# Fitting a nanobody to a rotifer phosphatase

A largely helical surface, with a short loop beside it, forms the patch that this nanobody covers on phosphatidylglycerophosphatase and protein-tyrosine phosphatase 1 from Bdelloidea. All structures and outcomes here come from computer predictions of the interface, not from measurements.

Target sequence: MPLIGPYLARLFFLPSYGYTHLLSYLGIRKSYDRIDETVYIGILPTIALQKYLIEHEKVNAVISMNEDYELTYVSDPNLWTKHEIQHLRLPTVDFSNPQVENLFHGIEFLRTVRQENKRAYIHCKAGRQRSANLVACYLIDTYGMTPEEAARHVRSIRPSTIFGTREMRRLHDFVEHLREEYYKKHQEQNEKIKSST

Starting nanobody: QVQLQESGGGLVQAGGSLRLSCAASGQTFRPSAMGWFRQAPGKEREFVALIRRLFGITYYADSVQGRFTISRDNAETTVYLQMNSLKPEDTAVYYCAALTMFELDNLDKPAYWGQGTQVTVSS

The two are predicted to dock like this:
Amino acid sequence: MPLIGPYLARLFFLPSYGYTHLLSYLGIRKSYDRIDETVYIGILPTIALQKYLIEHEKVNAVISMNEDYELTYVSDPNLWTKHEIQHLRLPTVDFSNPQVENLFHGIEFLRTVRQENKRAYIHCKAGRQRSANLVACYLIDTYGMTPEEAARHVRSIRPSTIFGTREMRRLHDFVEHLREEYYKKHQEQNEKIKSST
Amino acid sequence: QVQLQESGGGLVQAGGSLRLSCAASGQTFRPSAMGWFRQAPGKEREFVALIRRLFGITYYADSVQGRFTISRDNAETTVYLQMNSLKPEDTAVYYCAALTMFELDNLDKPAYWGQGTQVTVSS
């Protein structure tokens, strides 16, 4: 669907977000889940949820997978800046999969967050598709999971996440590009391992 | 959760060879990397070799580069350390180790350790 998909996504944003928020309010779906010591996944946060993530979960990094128009409805993007929180934007059309280049940018960001012992909140609208794809890539890079293991792991923590044929193909594409990066860096990393023991 | 069992240690003459094995069991989730550390008497435990689960990329300490080779079986539950051209300085207790997550800059905290196997290289 060339141009119609993005316009349909915009038209139905508020109703679909309202439905997601209602399910979370009723306790039917969680607003967010913790993946590991570093990474959280969840919905596009209201201002109240932004404050809760900052104050209670001590989040100090954020990745938004939303398009720009989505970010102005219920969140205050400046709230992240006011609290010195790094905010990476990786815009992805709703109902589509993130480009591999953006997945790599997100993974590089998360490597830094982990290295600094920080906590990152990764979100899209519902925390089910766009952000879940990036979280699966994080599990592949960090824990050495296969795409299938990563998808299964994310689903076990956040059952509402979506890993269909298109999502899995993007994860396999990510792995193939990750192979090239790992081999390129292989020889350069041996010296660091010796010095860190 | 994860049990690591080393084997293959022993006494060998300088210039000789040994092959260590480490079998992992008791865990459905596979480690992101497995490898070997060693501790000589009076010294701190030091890194020897590591193999990543993803793509099978290997890393070696400078002191063993070119003499030792780490490998794994097809099931990725057993790792091997082929030690060639052994020197008296290689005498140590060799420990198998497993990492739940891989970070090149922070190898001092493997999640699981084996009991160790003695390697003694005589002059």

Numbering runs sequentially along each chain, and residues are the nanobody's unless assigned to the target. Each step is compared with the baseline, the best design so far.

## 1. Met101→Pro, Glu103→Thr, Leu107→Pro

Q: In CDR3, Met101 lies against target Thr142 and Tyr143, Glu103 meets target Arg114, and Leu107 has no lasting partner. What do these changes do?

A: They are predicted to impair binding severely. Pro101 keeps methionine's partners and adds target Arg114, but Thr103 and Pro107 make no stable contact. Two prolines may overconstrain the loop.

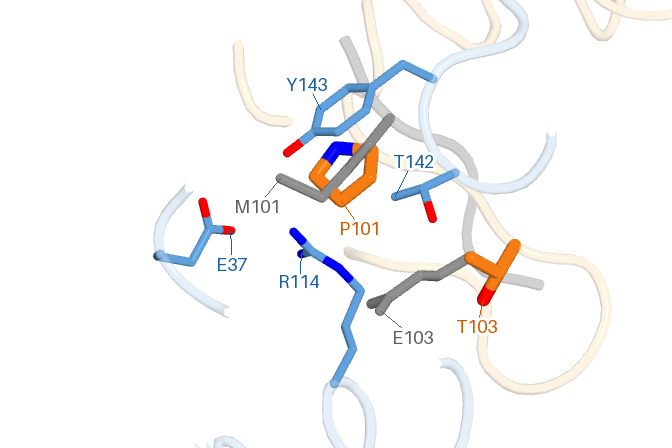
Met101→Pro and Glu103→Thr (old side chains gray, new orange) beside target Arg114, Thr142 and Tyr143 (blue). These views use one predicted model apiece and draw its polar contacts as dashes; a bond that most other predictions lack is treated as absent in the text.

## 2. Phe29→Trp, Ser32→Ile, Phe55→Tyr

Q: CDR1's Phe29 and Ser32 touch target Met145 and Tyr143 respectively, while CDR2's Phe55 covers a target helix from Val175 to Tyr183. What if all three grow?

A: Predicted binding diminishes sharply. The variant cannot be placed reliably on the target, so crowding is only a guess.

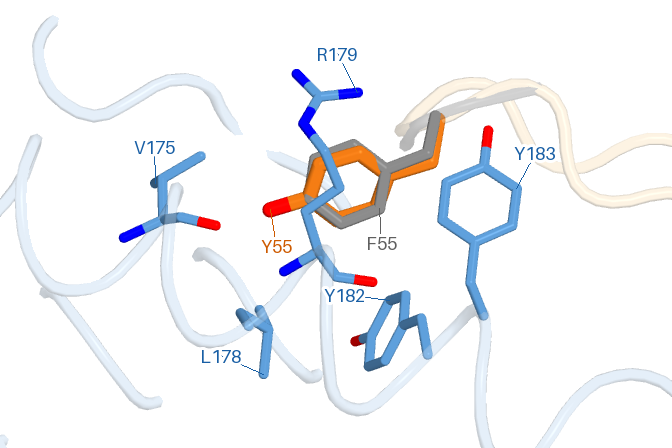
Phe55→Tyr, overlaid on the earlier pose, near target Val175, Arg179 and Tyr182.

## 3. Arg52→Gln

Q: Arg52 in CDR2 rests on target Tyr182 and hydrogen-bonds to it. How does glutamine compare?

A: Predicted binding is essentially unchanged, and the baseline stays. Gln52 still touches target Tyr182, suggesting that the lost hydrogen bond matters little.

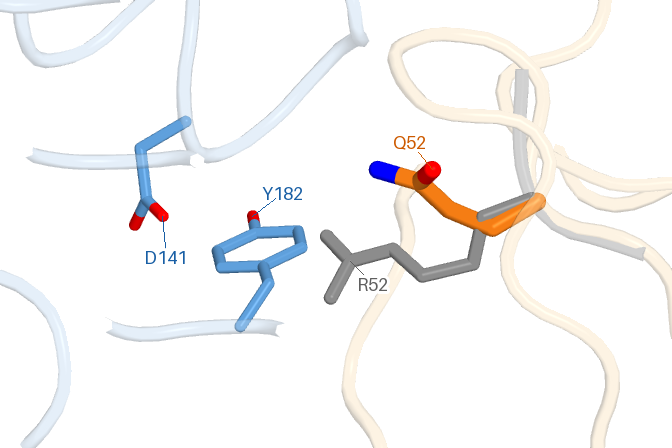
Arg52→Gln beside target Asp141 and Tyr182.

## 4. Ser32→Ala, Met101→Lys, Asn106→Asp

Q: Ser32 touches target Tyr143, Met101 touches target Thr142 and Tyr143, and CDR3's Asn106 lacks a regular partner. What follows from replacing them?

A: The trio is predicted to improve binding and joins the baseline. Ala32 and Lys101 preserve the packing, and Lys101 adds a salt bridge to target Glu37. Lysine's long stem and charged tip plausibly explain the gain, though it is not tested alone.

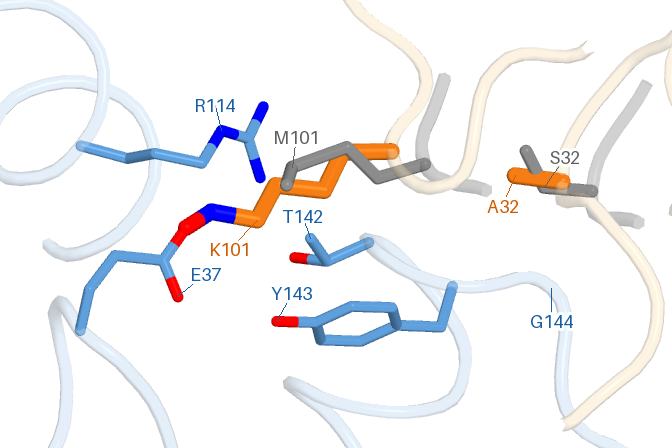
Met101→Lys and Ser32→Ala near target Glu37, Thr142 and Tyr143.

## 5. Arg30→Tyr, Arg52→Tyr, Tyr59→Leu

Q: CDR1's Arg30 pairs with target Glu149, Arg52 bonds to target Tyr182, and CDR2's Tyr59 leans on target His186. How does this set fare?

A: It is predicted to diminish binding. In a shifted pose, Tyr52 hydrogen-bonds to target Gln189 and Leu59 reaches along that helix. However, positions 30 and 101 lose their salt bridges, which may outweigh those additions.

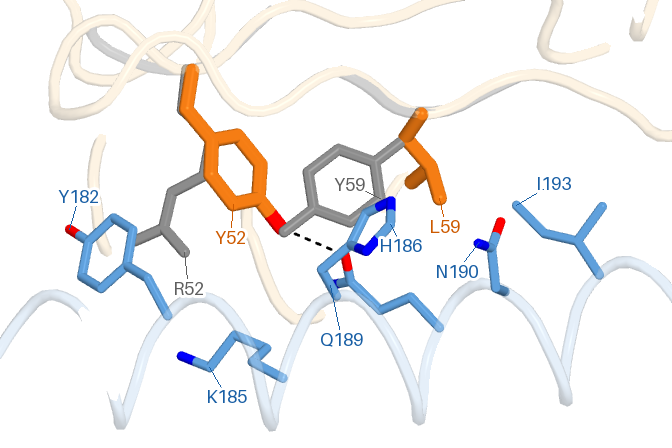
Tyr59→Leu and Arg52→Tyr near target Tyr182, His186 and Gln189, with the old binder overlaid on the new pose.

## 6. Arg52→Gln, Glu103→Thr, Asp108→Gly

Q: Arg52 bonds to target Tyr182, Glu103 engages target Arg114 and Gln115, and CDR3's Asp108 has no persistent contact. What is the effect?

A: Together these changes are predicted to boost binding, and all are kept. The pose moves: Thr103 settles against target Asp141 and Thr142, Phe102 reaches target Tyr182, and Leu104 meets target Glu181. CDR3 seems better seated, but no single change can take the credit.

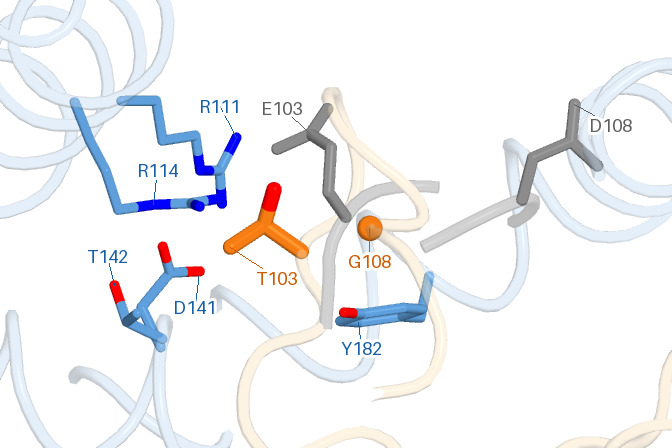
Glu103→Thr and Asp108→Gly with target Arg114, Asp141 and Thr142, the old binder overlaid on the new pose.

## 7. Thr58→Glu, Tyr59→Met, Asp106→Pro

Q: CDR2's Thr58 and Tyr59 graze the target around His186, while Asp106 forms a salt bridge with target Arg114. What happens on replacing them?

A: Binding is predicted to be impaired. Glu58 makes a backbone hydrogen bond to target His186, but Pro106 disengages, and Thr103 and Leu104 lose packing. Removing the charge while stiffening CDR3 may be responsible.

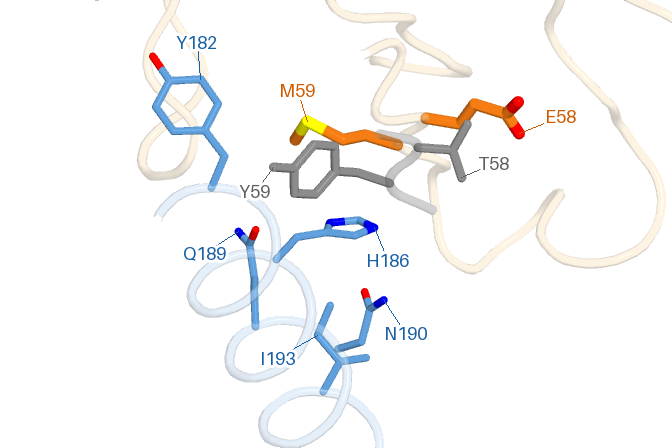
Tyr59→Met and Thr58→Glu near target His186 and Gln189.

## 8. Arg53→Lys, Thr58→Ile, Tyr59→Phe

Q: CDR2's Arg53 bonds to the target's Gly144 backbone and pairs with its Glu149, while Thr58 and Tyr59 skim the surface. How do these substitutes perform?

A: They are predicted to diminish binding greatly. Lys53 retains both interactions, and although Leu104 loses a backbone hydrogen bond to target Tyr182, the contacts hardly explain so large a drop.

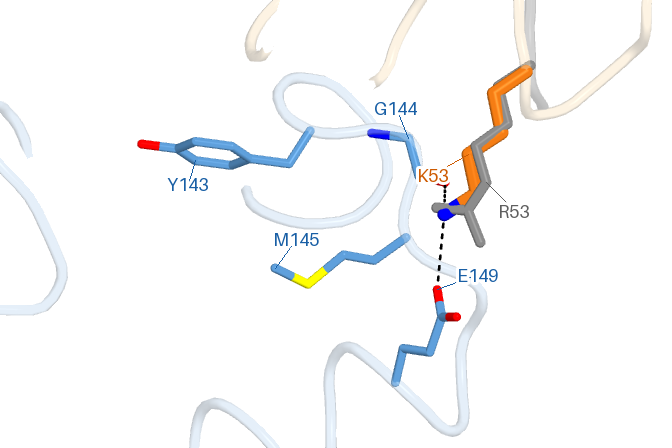
Arg53→Lys beside target Gly144 and Glu149.

## 9. Thr103→Ile

Q: Thr103 sits against target Asp141 and Thr142. What does isoleucine do here?

A: This change is predicted to impair binding. Ile103 leaves those partners and only brushes target Arg114 and Gln115. The polar spot probably suits a smaller side chain bearing a hydroxyl.

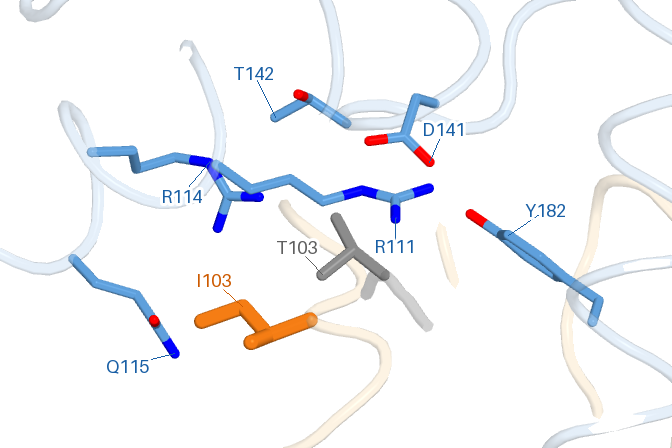
Thr103→Ile among target Arg114, Gln115, Asp141 and Thr142.

## 10. Leu54→Ile, Ile57→Tyr, Phe102→Tyr

Q: In CDR2, Leu54 touches target Gly144, and Ile57 touches target Tyr182, Tyr183 and His186. Phe102 spans target Thr142 and Tyr182. What results?

A: Predicted binding is heavily impaired, yet all three positions keep their partners. The contacts leave this loss unexplained.

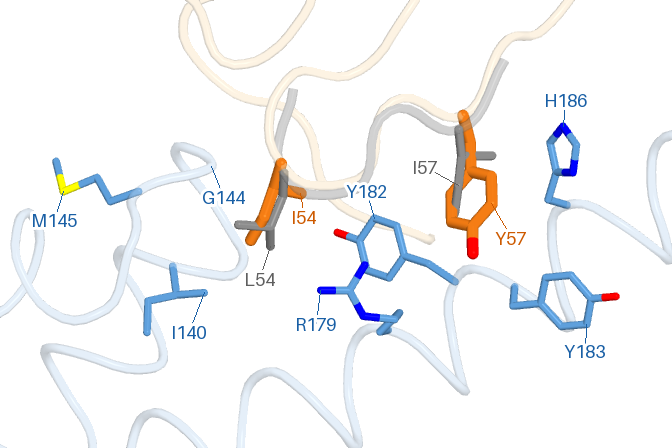
Ile57→Tyr and Leu54→Ile near target Gly144, Tyr182, Tyr183 and His186.

## 11. Leu107→Pro

Q: Leu107 has no consistent contact with the target. Does proline make a difference?

A: It is predicted to improve binding and enters the baseline. Pro107 nestles against target Lys192 and Ile193, while Leu50, Tyr59 and Phe102 gain contacts on that helix. Proline may steady a useful loop shape. It made no stable contact in step 1, so its benefit probably depends on the surrounding sequence.

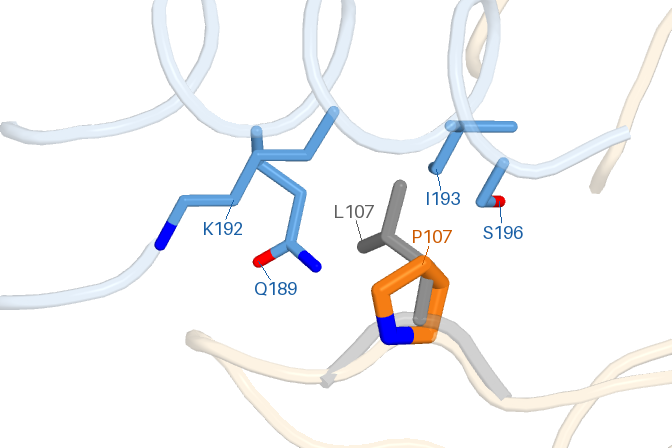
Leu107→Pro beside target Lys192 and Ile193.

## 12. Leu50→Ala, Thr58→Ser, Asp106→Ile

Q: CDR2's Leu50 touches target Ile193, Thr58's backbone bonds to target His186, and Asp106 pairs with target Arg114. Where do these changes lead?

A: The set is predicted to diminish binding. Ser58 keeps its bond, and Ile106 contacts target Arg111, Arg114 and Gln115 without a salt bridge. Ala50 and framework Phe47 both let go of target Ile193. Lost charge pairing or lost packing could be the cause.

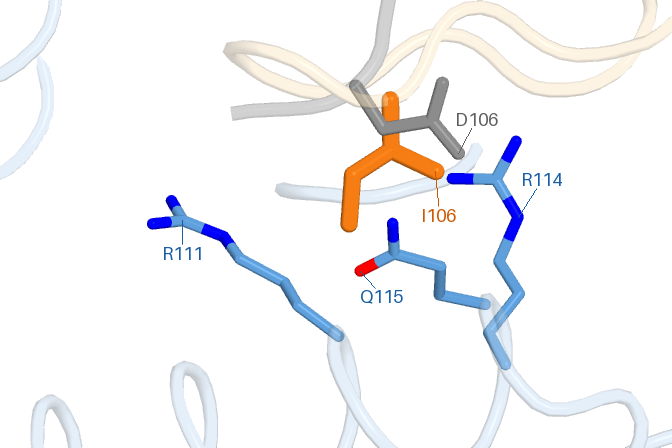
Asp106→Ile near target Arg111, Arg114 and Gln115.

## 13. Phe55→Tyr

Q: Phe55 lies across target Val175, Leu178, Arg179 and Tyr182. What does an added hydroxyl do?

A: Tyrosine is predicted to impair binding, despite keeping those contacts and hydrogen-bonding to the target backbone at Val175 and Arg179. Stripping water from the hydroxyl may cost more than the bonds repay.

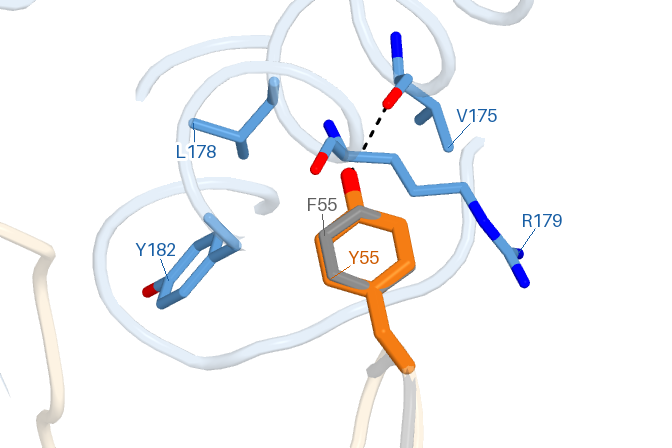
Phe55→Tyr against target Val175, Leu178, Arg179 and Tyr182.

## 14. Leu50→Asn, Phe102→Tyr, Pro107→Asp

Q: Leu50, Phe102 and Pro107 all touch target Ile193. How do more polar residues fare?

A: Binding is predicted to diminish steeply. Asn50 and Asp107 lose contact, and Tyr102 keeps only its backbone bond to target Thr142. The changes probably dismantle a hydrophobic cluster.

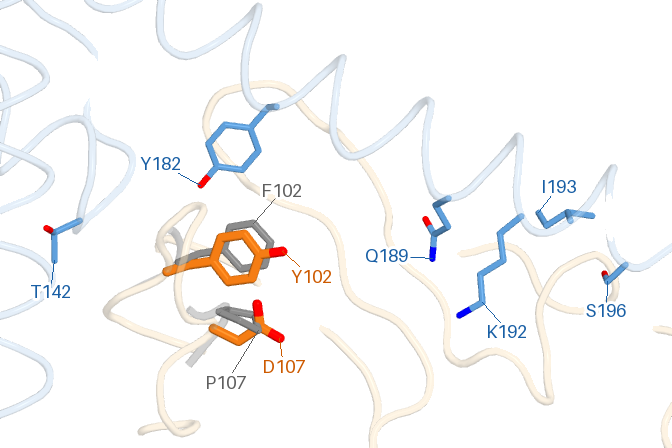
Phe102→Tyr and Pro107→Asp near target Thr142, Tyr182, Lys192 and Ile193.

## 15. Ile57→Phe

Q: Ile57 rests on target Tyr182, Tyr183 and His186. What about an aromatic ring?

A: Predicted binding holds about level, so the baseline keeps isoleucine. Phe57 has the same partners, suggesting room for either hydrophobic shape.

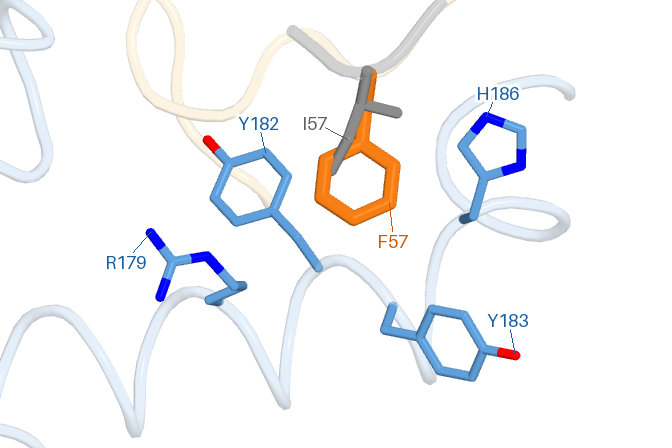
Ile57→Phe beside target Tyr182, Tyr183 and His186.

## What this target wants

The best design carries Ser32→Ala, Arg52→Gln, Met101→Lys, Glu103→Thr, Asn106→Asp, Leu107→Pro and Asp108→Gly. Together they are predicted to improve binding greatly over the start, with a confidently modelled interface.

Final nanobody: QVQLQESGGGLVQAGGSLRLSCAASGQTFRPAAMGWFRQAPGKEREFVALIQRLFGITYYADSVQGRFTISRDNAETTVYLQMNSLKPEDTAVYYCAALTKFTLDDPGKPAYWGQGTQVTVSS

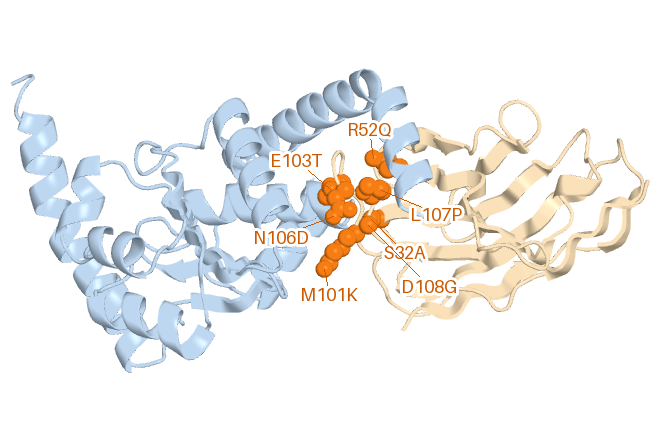
The final complex, with the target pale blue, the binder pale orange and changed side chains as orange spheres.

Along the target helix bearing Tyr182 and Ile193, the predictions favor hydrophobic binder residues: Phe55, isoleucine or phenylalanine at 57, and the cluster of Leu50, Phe102 and Pro107, supported by framework Phe47. Elsewhere they favor compact, polar Thr103 against target Asp141 and Thr142, and designs with complementary charges: Arg53 for target Glu149, Lys101 for target Glu37, and Asp106 for target Arg114.

The clearest things to avoid are tyrosine at 55 and isoleucine at 103, each tested alone. The predictions also disfavor combinations that put tyrosine at 102 or lysine at 53, remove Asp106, or bring smaller or more polar side chains to the cluster around target Ile193.